The starting design is a 75-residue minibinder with two helices, and modelling finds no well-defined way for it to sit on its target, a LysR-family transcriptional regulatory protein from Actinomycetes. All structures and changes in binding described here are computed rather than measured.

Target sequence: MERHEIEAFLTLAEELHFRRTSERLGLAQGRVSQTIKKLERRFGVALFERTSRHVALTPAGRQLRDDLLPVQEQLRRAVDRVKAAGRGVTEVLHVGYSSPMVAELLLKAADVFRARCPGCEVEIHEVQLFESFGPIRSGRLHLQVSEGPVDEPDLTLGPVLFSERRVLMVPAGHAFARRASVSLEDLAETTLVAVEGDQPPYWVDRHYPRHTPGGRPIARISTTYWTEVLNLVGRGKGVSPACEGASRYYARQDVAWVPFSDAEPIEYGAFWPTGTENARTRAFTDTVREVAGVTA

Starting design: NRRRRMSDEDYEYLQELLKILEWRKKRFKRKQKRYAGSGNPWRNELLEFIIEYYEEYIKEVRRILEEFEREREEE

Modelled complex:
Amino acid sequence: MERHEIEAFLTLAEELHFRRTSERLGLAQGRVSQTIKKLERRFGVALFERTSRHVALTPAGRQLRDDLLPVQEQLRRAVDRVKAAGRGVTEVLHVGYSSPMVAELLLKAADVFRARCPGCEVEIHEVQLFESFGPIRSGRLHLQVSEGPVDEPDLTLGPVLFSERRVLMVPAGHAFARRASVSLEDLAETTLVAVEGDQPPYWVDRHYPRHTPGGRPIARISTTYWTEVLNLVGRGKGVSPACEGASRYYARQDVAWVPFSDAEPIEYGAFWPTGTENARTRAFTDTVREVAGVTA
Amino acid sequence: NRRRRMSDEDYEYLQELLKILEWRKKRFKRKQKRYAGSGNPWRNELLEFIIEYYEEYIKEVRRILEEFEREREEE
Repeated sequence: MERHEIEAFLTLAEELHFRRTSERLGLAQGRVSQTIKKLERRFGVALFERTSRHVALTPAGRQLRDDLLPVQEQLRRAVDRVKAAGRGVTEVLHVGYSSPMVAELLLKAADVFRARCPGCEVEIHEVQLFESFGPIRSGRLHLQVSEGPVDEPDLTLGPVLFSERRVLMVPAGHAFARRASVSLEDLAETTLVAVEGDQPPYWVDRHYPRHTPGGRPIARISTTYWTEVLNLVGRGKGVSPACEGASRYYARQDVAWVPFSDAEPIEYGAFWPTGTENARTRAFTDTVREVAGVTA
Repeated sequence: NRRRRMSDEDYEYLQELLKILEWRKKRFKRKQKRYAGSGNPWRNELLEFIIEYYEEYIKEVRRILEEFEREREEE
């Protein structure tokens, strides 16, 4: 198995377009196609589905991408460190977030950090909730600040940076909208609209519980994107737990936000691949803590 | 073309990377055992390919660590 085969596969998995893939690799389209077919013959299964207008990953193709990408990115970073020759500009710190209040915090922290370290580069990236730990594992990110829990052997979770109260997003006409608060037990009378994807079951269960404290089952429907949750709740298809801050960023006339009386807060922390912390990540994380303390 | 000496932080990073790669390889080997005899041969071939890929990168990281250790002894 050769590195060019892996590179062709991962590039096509990202581009989902043979022409763009061939341009990035500096190869003819026929060479890219032959390389992919060789891999598919080895596995005895298609990695891509293709028509004259469409390229998509198969289930096998998605599994191969998700398992190979982290290794390639980690090795690339390791090689870059060994070969580094004053390449501070090329060592951009990539930091991820999943919520808009974290985005504001990180942008403020980035400004402070750049002022303290003028040669340092920081880029702030949105991570979709369905992506979970994919971006941090693939090496697209060095650091992520997101809602917990994080209980993964290959990731290190830093101290809690801040927490947010939990609220329930409900249709504006829902009986709960007129209440000062709701309980976790009240969820038995509802259908949760949940964002699900690559999150571990413990994360999903914490954010979208399957049972009330009294042991009653809670009905749920799943979707991929947070904007789908907003639309489904607004149309009366269910309710969704969220952090309190969401009401400031996702205000809609067709939804209301009701605090939980008995839900534990959502804790936000920084996390990174185990063993990858360095002076730069510590300096940035310290800056985030300073800004969070001032703004809290 | 200035060459940068690998720091103690870079060495520790590569040591932890090696642990992560070994852990992930072991995880895929366990997955392979779980799916043994499932009657889905493409899944086994896919896991074997992934395990081989991890083995190649583990070897490369070890080579880099050994070079660093030799350079420190020469100082």

Substitutions are always in the binder, and each variant is compared with the parent sequence, the best design so far.

## Variant 1

L47→R, F49→A and I50→E give a predicted regression from the parent sequence. All three remove large hydrophobic side chains from the second helix. Neither design settles on the target, so contacts cannot explain the difference.

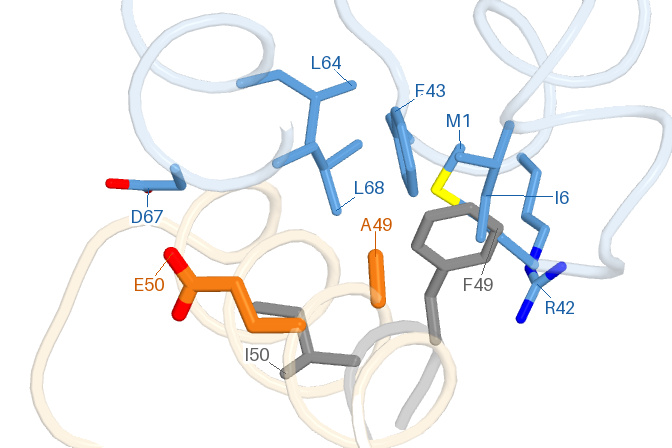
F49→A and I50→E near target M1, F43 and L68, with old side chains in gray, new ones in orange and target residues in blue. Here and below, any dashes link polar atoms that lie close in one sampled model; the text goes by what most predictions agree on, which may be fewer bonds.

## Variant 2

With R2→M, E9→F and W42→F, modelled binding is weaker than in the parent sequence. The variant puts hydrophobic residues in the N-terminal loop and first helix, and shrinks an aromatic ring in the second. Its position also remains uncertain, leaving the loss unexplained.

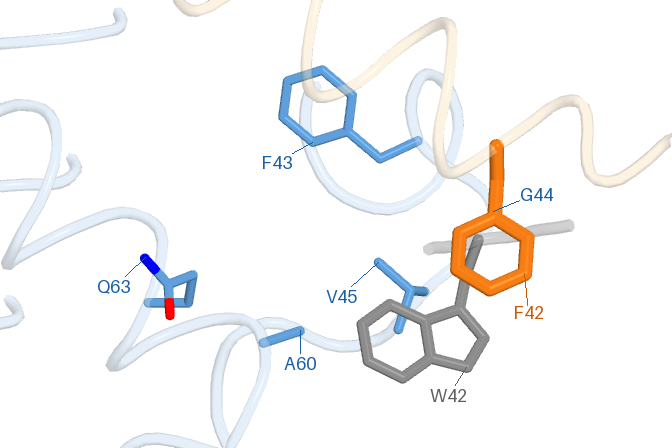
W42→F beside target F43, V45 and Q63.

## Variant 3

The predicted outcome of L14→F, I20→Q and Y54→L is a large improvement, and a defined complex emerges. On the first helix, F14 lies against target A78 and V82, while Q20 hydrogen-bonds to target Q74. On the second, L54 meets target V71.

Each suits its surroundings: nonpolar side chains cover small hydrophobic residues, and an amide pairs with an amide. Their separate contributions are unknown, and all three are carried forward.

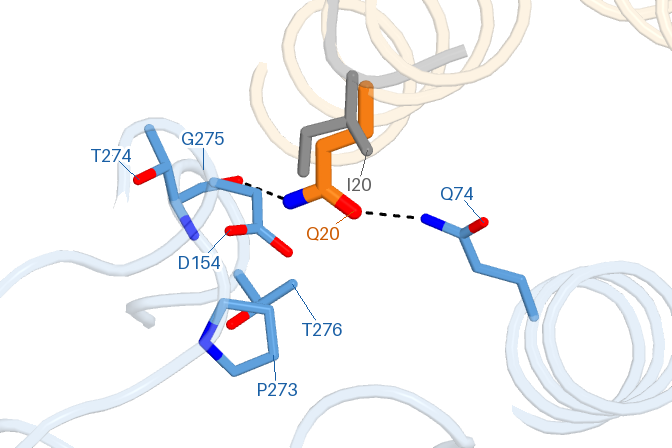
I20→Q with target Q74, G275 and T276.

## Variant 4

Introduced into the parent sequence, R4→L, L17→Y and R43→H produce a predicted loss in binding. Binder positions 4 and 43 give up marginal contacts with target A85 and Q63. Y17 keeps the leucine's contact with target Q74, adding a hydrogen bond to its backbone and a contact with target A78.

Despite some gains elsewhere, F14 loses target A78, Q20 its bond to target Q74, and Y57 its contact with target V71. The larger ring may be displacing its neighbours.

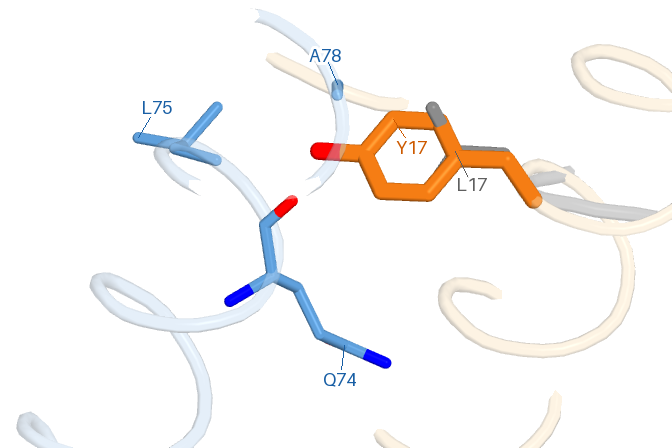
L17→Y against target Q74, L75 and A78, with the old binder superposed on the new pose.

## Variant 5

Y13→D, E16→R and L46→R reduce predicted affinity. On the first helix, D13 forms a salt bridge with target R81 but loses the tyrosine's contact with target A78, and position 16 makes no lasting contact either way.

On the second, R46 pairs with target D67 and stays against Q63, abandoning the leucine's contacts with target F43, A60 and L64. Binder I50 also leaves target L64 and L68. The new charge pairs may not repay the combined loss of nonpolar contact, though no single substitution can be blamed.

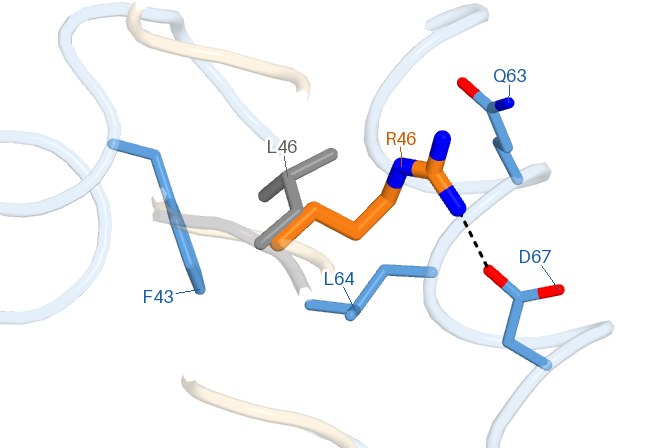
L46→R among target F43, Q63, L64 and D67, with the old binder overlaid on the new pose.

## Variant 6

E9→W, Y13→H and Y53→K are computed to be affinity-reducing. The binder shifts, and W9 trades a backbone hydrogen bond with target R81 for a patch including target F113, A279 and R280. H13 hydrogen-bonds to target R81 but loses A78.

The ring of Y53 spans target M1, I6, L68 and V71, whereas lysine retains only I6 and a hydrogen bond to the M1 backbone. A flexible, charged chain is probably a poor fit for this hydrophobic surface.

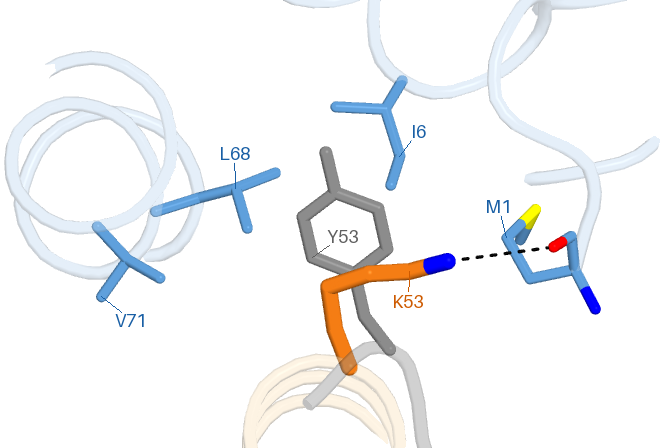
Y53→K facing target M1, I6, L68 and V71.

## Variant 7

P41→Q, E56→F and Y57→N give a predicted improvement on the parent sequence. Where glutamate only grazes target M1, F56 rests against M1 and R3, and binder E52 gains a hydrogen bond to the target M1 backbone. N57 keeps target L75 but loses V71. Position 41 makes no stable contact before or after.

Better coverage of the target's N-terminus is one plausible cause, although removing proline may also affect the second helix. All three enter the parent sequence.

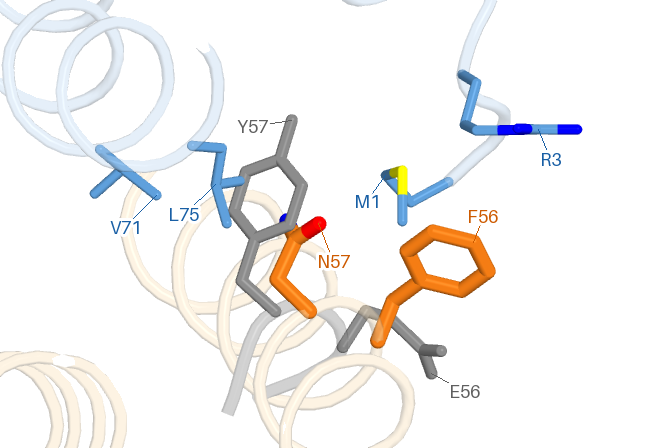
Y57→N and E56→F with target M1, R3, V71 and L75.

## Variant 8

With Y13→W, Q20→L and F49→D, modelled binding is far weaker, and the binder no longer has a reliable placement. In the parent sequence, F49 sits among target M1, I6, L39, R42 and F43, a largely nonpolar pocket where a carboxylate should be costly to bury. Leucine also cannot make Q20's hydrogen bond to target Q74, and tryptophan adds bulk beside target A78 and R81.

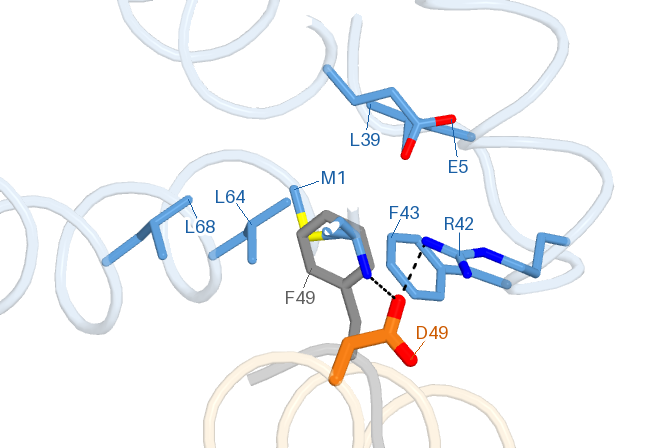
F49→D among target M1, L39, R42 and F43.

## Variant 9

The predicted outcome of R5→N, R24→E and F49→V is a large loss, with no defined complex. Binder R5 has no persistent target contact to lose, but R24 hydrogen-bonds to target Q74 from the first helix. Valine keeps position 49 hydrophobic yet is probably too short to fill the pocket. Either of these last two changes could be responsible.

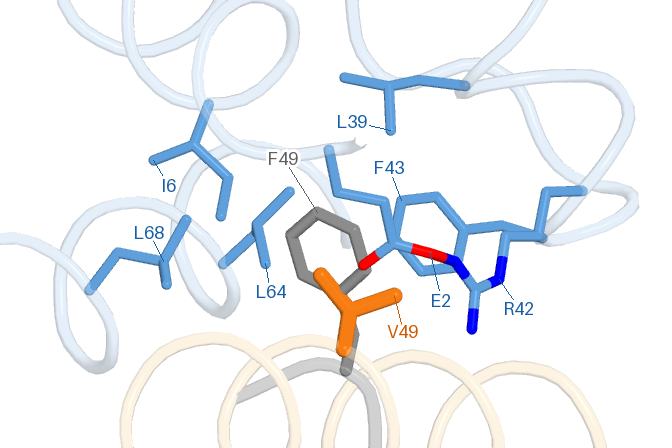
F49→V beside target I6, L39, R42 and F43.

## Variant 10

Together, E45→M, E48→D and E52→P produce a large predicted loss in binding, and the placement again becomes uncertain. In the parent sequence, E45 and E52 both form salt bridges with target R42, which E48 only brushes. E45 also touches target F43, and E52 bonds to the target M1 backbone. Neither methionine nor proline can pair with arginine, and proline is likely to distort the helix near F49.

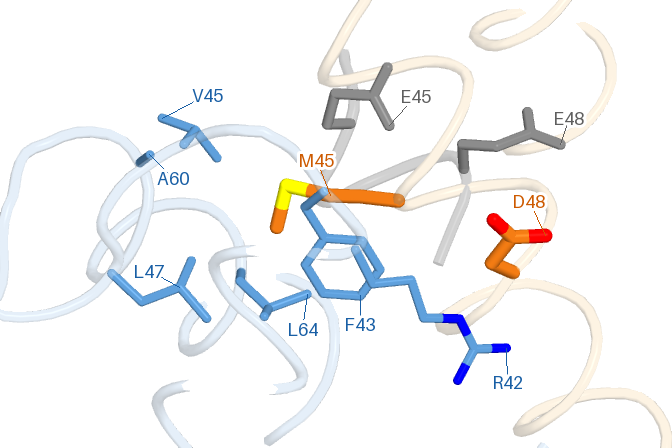
E45→M and E48→D near target R42 and F43.

## Variant 11

E9→L, E45→K and F56→K are roughly neutral for predicted affinity, and are not retained. L9 hydrogen-bonds to target R81 through its backbone, replacing a faint contact. K45 stays against target F43 but loses the bridge to R42, and K56 leaves target M1 and R3, merely grazing E2.

Elsewhere, binder K31 pairs with target D67 and Y53 bonds to target Q72, perhaps in compensation. Neither the E45 salt bridge nor the F56 ring appears indispensable.

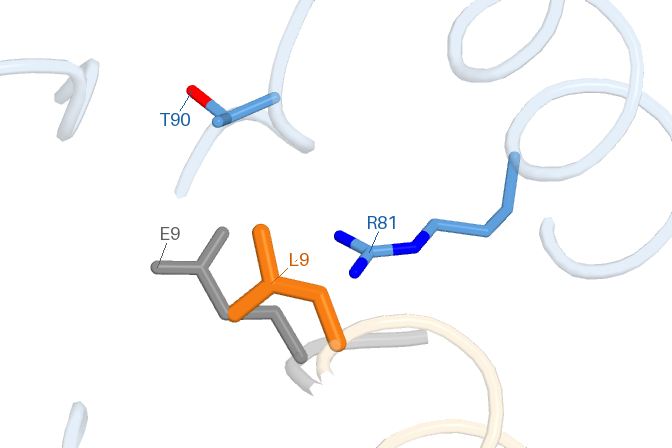
E9→L near target R81 and T90, with the old binder superposed on the new pose.

## Variant 12

D10→H, W42→T and E48→Y are computed to be strongly affinity-reducing. H10 loses the first helix's salt bridge to target R81. T42 keeps target V45 and bonds to the target F43 backbone, but lacks the tryptophan's reach to A60. Position 48 stays marginal.

Binder E52 also loses its hydrogen bond to target M1, and F56 its contact there. Weakening both helices at once may account for the size of the loss.

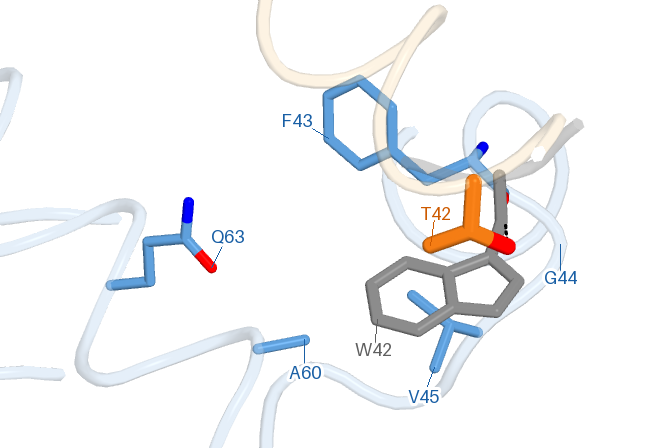
W42→T beside target F43, V45 and A60.

## Variant 13

K33→E, L46→R and I50→V give a predicted improvement, and all are carried forward. Position 33 has no stable target contact. R46 exchanges target F43, A60 and L64 for Q63 and a salt bridge to D67, while the smaller V50 keeps target D67 but releases L64 and L68. Binder Q41 now touches target F43 and hydrogen-bonds to the backbone of target R41 and R42.

L46→R also appears in variant 5, with the opposite outcome, so its value may depend on context, or the accompanying substitutions may dominate.

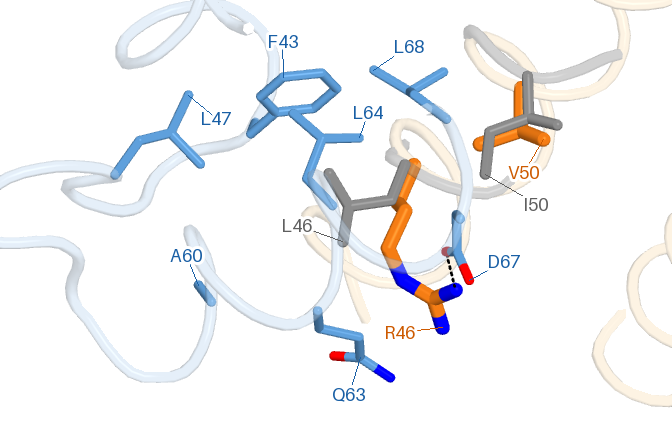
L46→R and I50→V with target Q63, L64, D67 and L68.

## Variant 14

With L17→N, F28→H and F49→Q, modelled binding is far weaker, and no dependable placement remains. Each makes a hydrophobic interface residue more polar: L17 lies against target Q74, F28 against target D67, and F49 in its pocket, which now includes target L68. Glutamine probably fills that pocket poorly, though the effects cannot be separated.

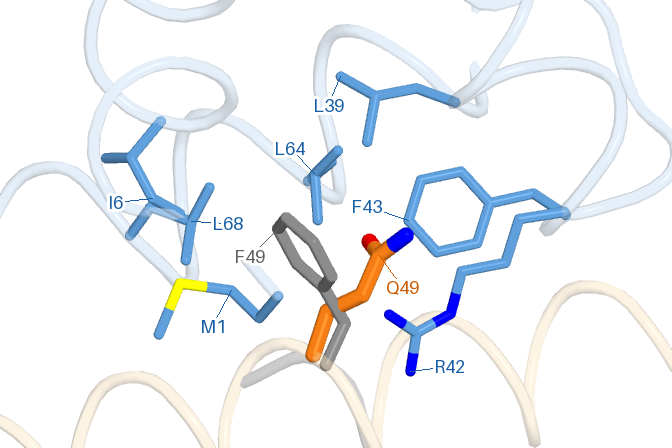
F49→Q among target M1, I6, L39, F43 and L68, with the variant overlaid on the earlier pose.

## Variant 15

The predicted outcome of Q41→Y, E45→D and E52→V is a large loss. Y41 forfeits the glutamine's hydrogen bonds to the target backbone. D45 and V52 still touch target F43 and M1, respectively, but both salt bridges to target R42 disappear, the aspartate perhaps being too short. Binder W42 also loses its backbone bond with target F43. New contacts with target L64 apparently cannot replace this polar network.

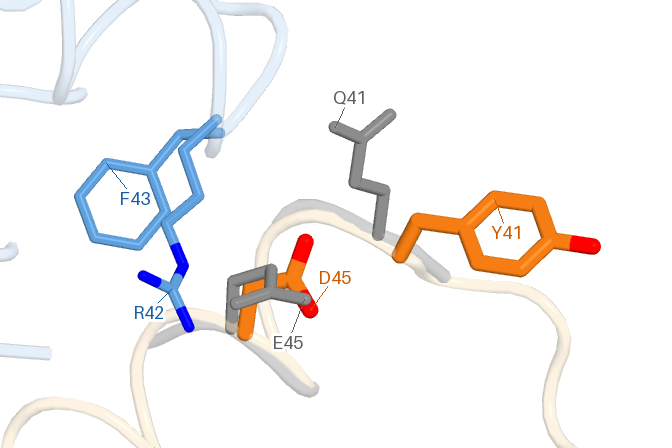
E45→D and Q41→Y near target R42 and F43, with the old binder superposed on the new pose.

## Variant 16

Q20→E, F49→Y and Y53→F produce essentially no net change in predicted binding, and the parent sequence stands. E20 preserves the hydrogen bond to target Q74. Y49 keeps the phenylalanine's contacts and bonds to target E5, while F53 keeps the tyrosine's and adds target Q72. At both aromatic positions, the ring seems to matter more than the hydroxyl.

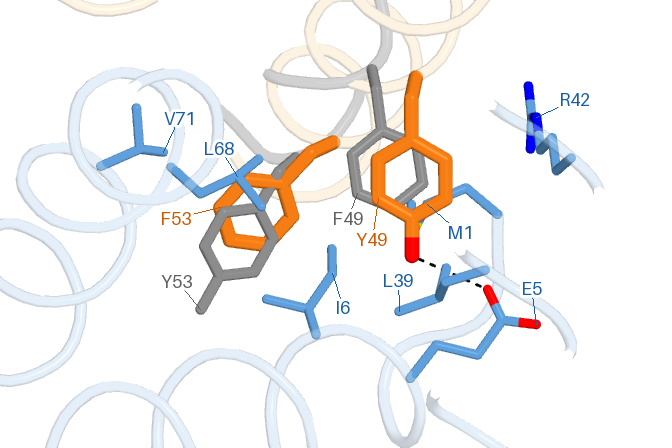
F49→Y and Y53→F with target M1, E5, I6, L68 and V71.

## Variant 17

D10→Q, E12→I and N57→V are about neutral for predicted affinity, and are not retained. Q10 replaces the salt bridge to target R81 with a hydrogen bond, suggesting that a neutral partner can suffice. Position 12 stays out of steady contact. V57 adds target L75 to V71, while binder Y13 loses target A78.

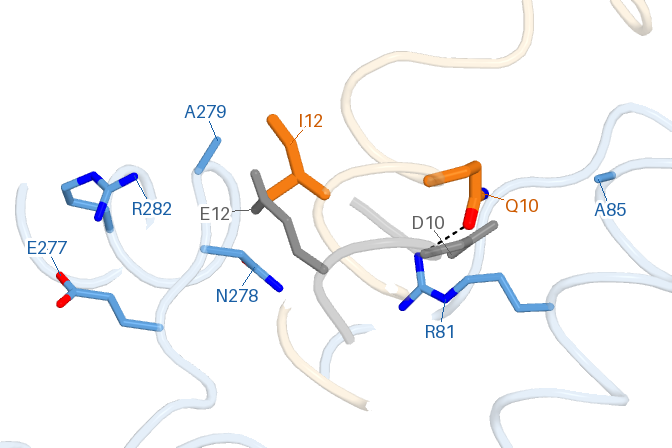
D10→Q and E12→I near target R81, A85 and N278.

## The final design

The best design overall is variant 13, which combines L14→F, I20→Q, K33→E, P41→Q, L46→R, I50→V, Y54→L, E56→F and Y57→N. It is predicted to bind far better than the starting design, with a confidently modelled interface.

Final design: NRRRRMSDEDYEYFQELLKQLEWRKKRFKRKQERYAGSGNQWRNERLEFVIEYLEFNIKEVRRILEEFEREREEE

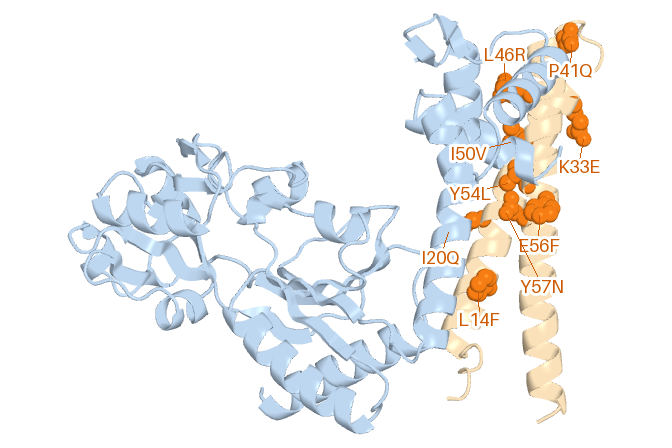
The final complex, with the target in pale blue, the binder in pale orange and side chains that differ from the start as orange spheres.

## What the predictions favor

Because every variant combines substitutions, preferences at single positions are inferences. On the second helix, the predictions favor phenylalanine or tyrosine at binder positions 49 and 53, covering the hydrophobic surface around target M1, I6, F43 and L68, with L54 against target V71. Around this core, they favor W42 near target V45 and A60, Q41 bonded to the target backbone, and glutamate, particularly E52, beside target R42. R46 can pair with target D67, though its benefit is uncertain.

On the first helix, they favor Y13 and F14 over target A78, R81 and V82, and L17 against target Q74. Hydrogen-bonding side chains suit positions 20 and 24, facing target Q74, and aspartate or glutamine suits position 10, facing target R81.

The predictions disfavor small or nonaromatic residues at binder position 49, lysine at 53, a smaller residue at 42, proline within the second helix, and losing both salt bridges to target R42 at once.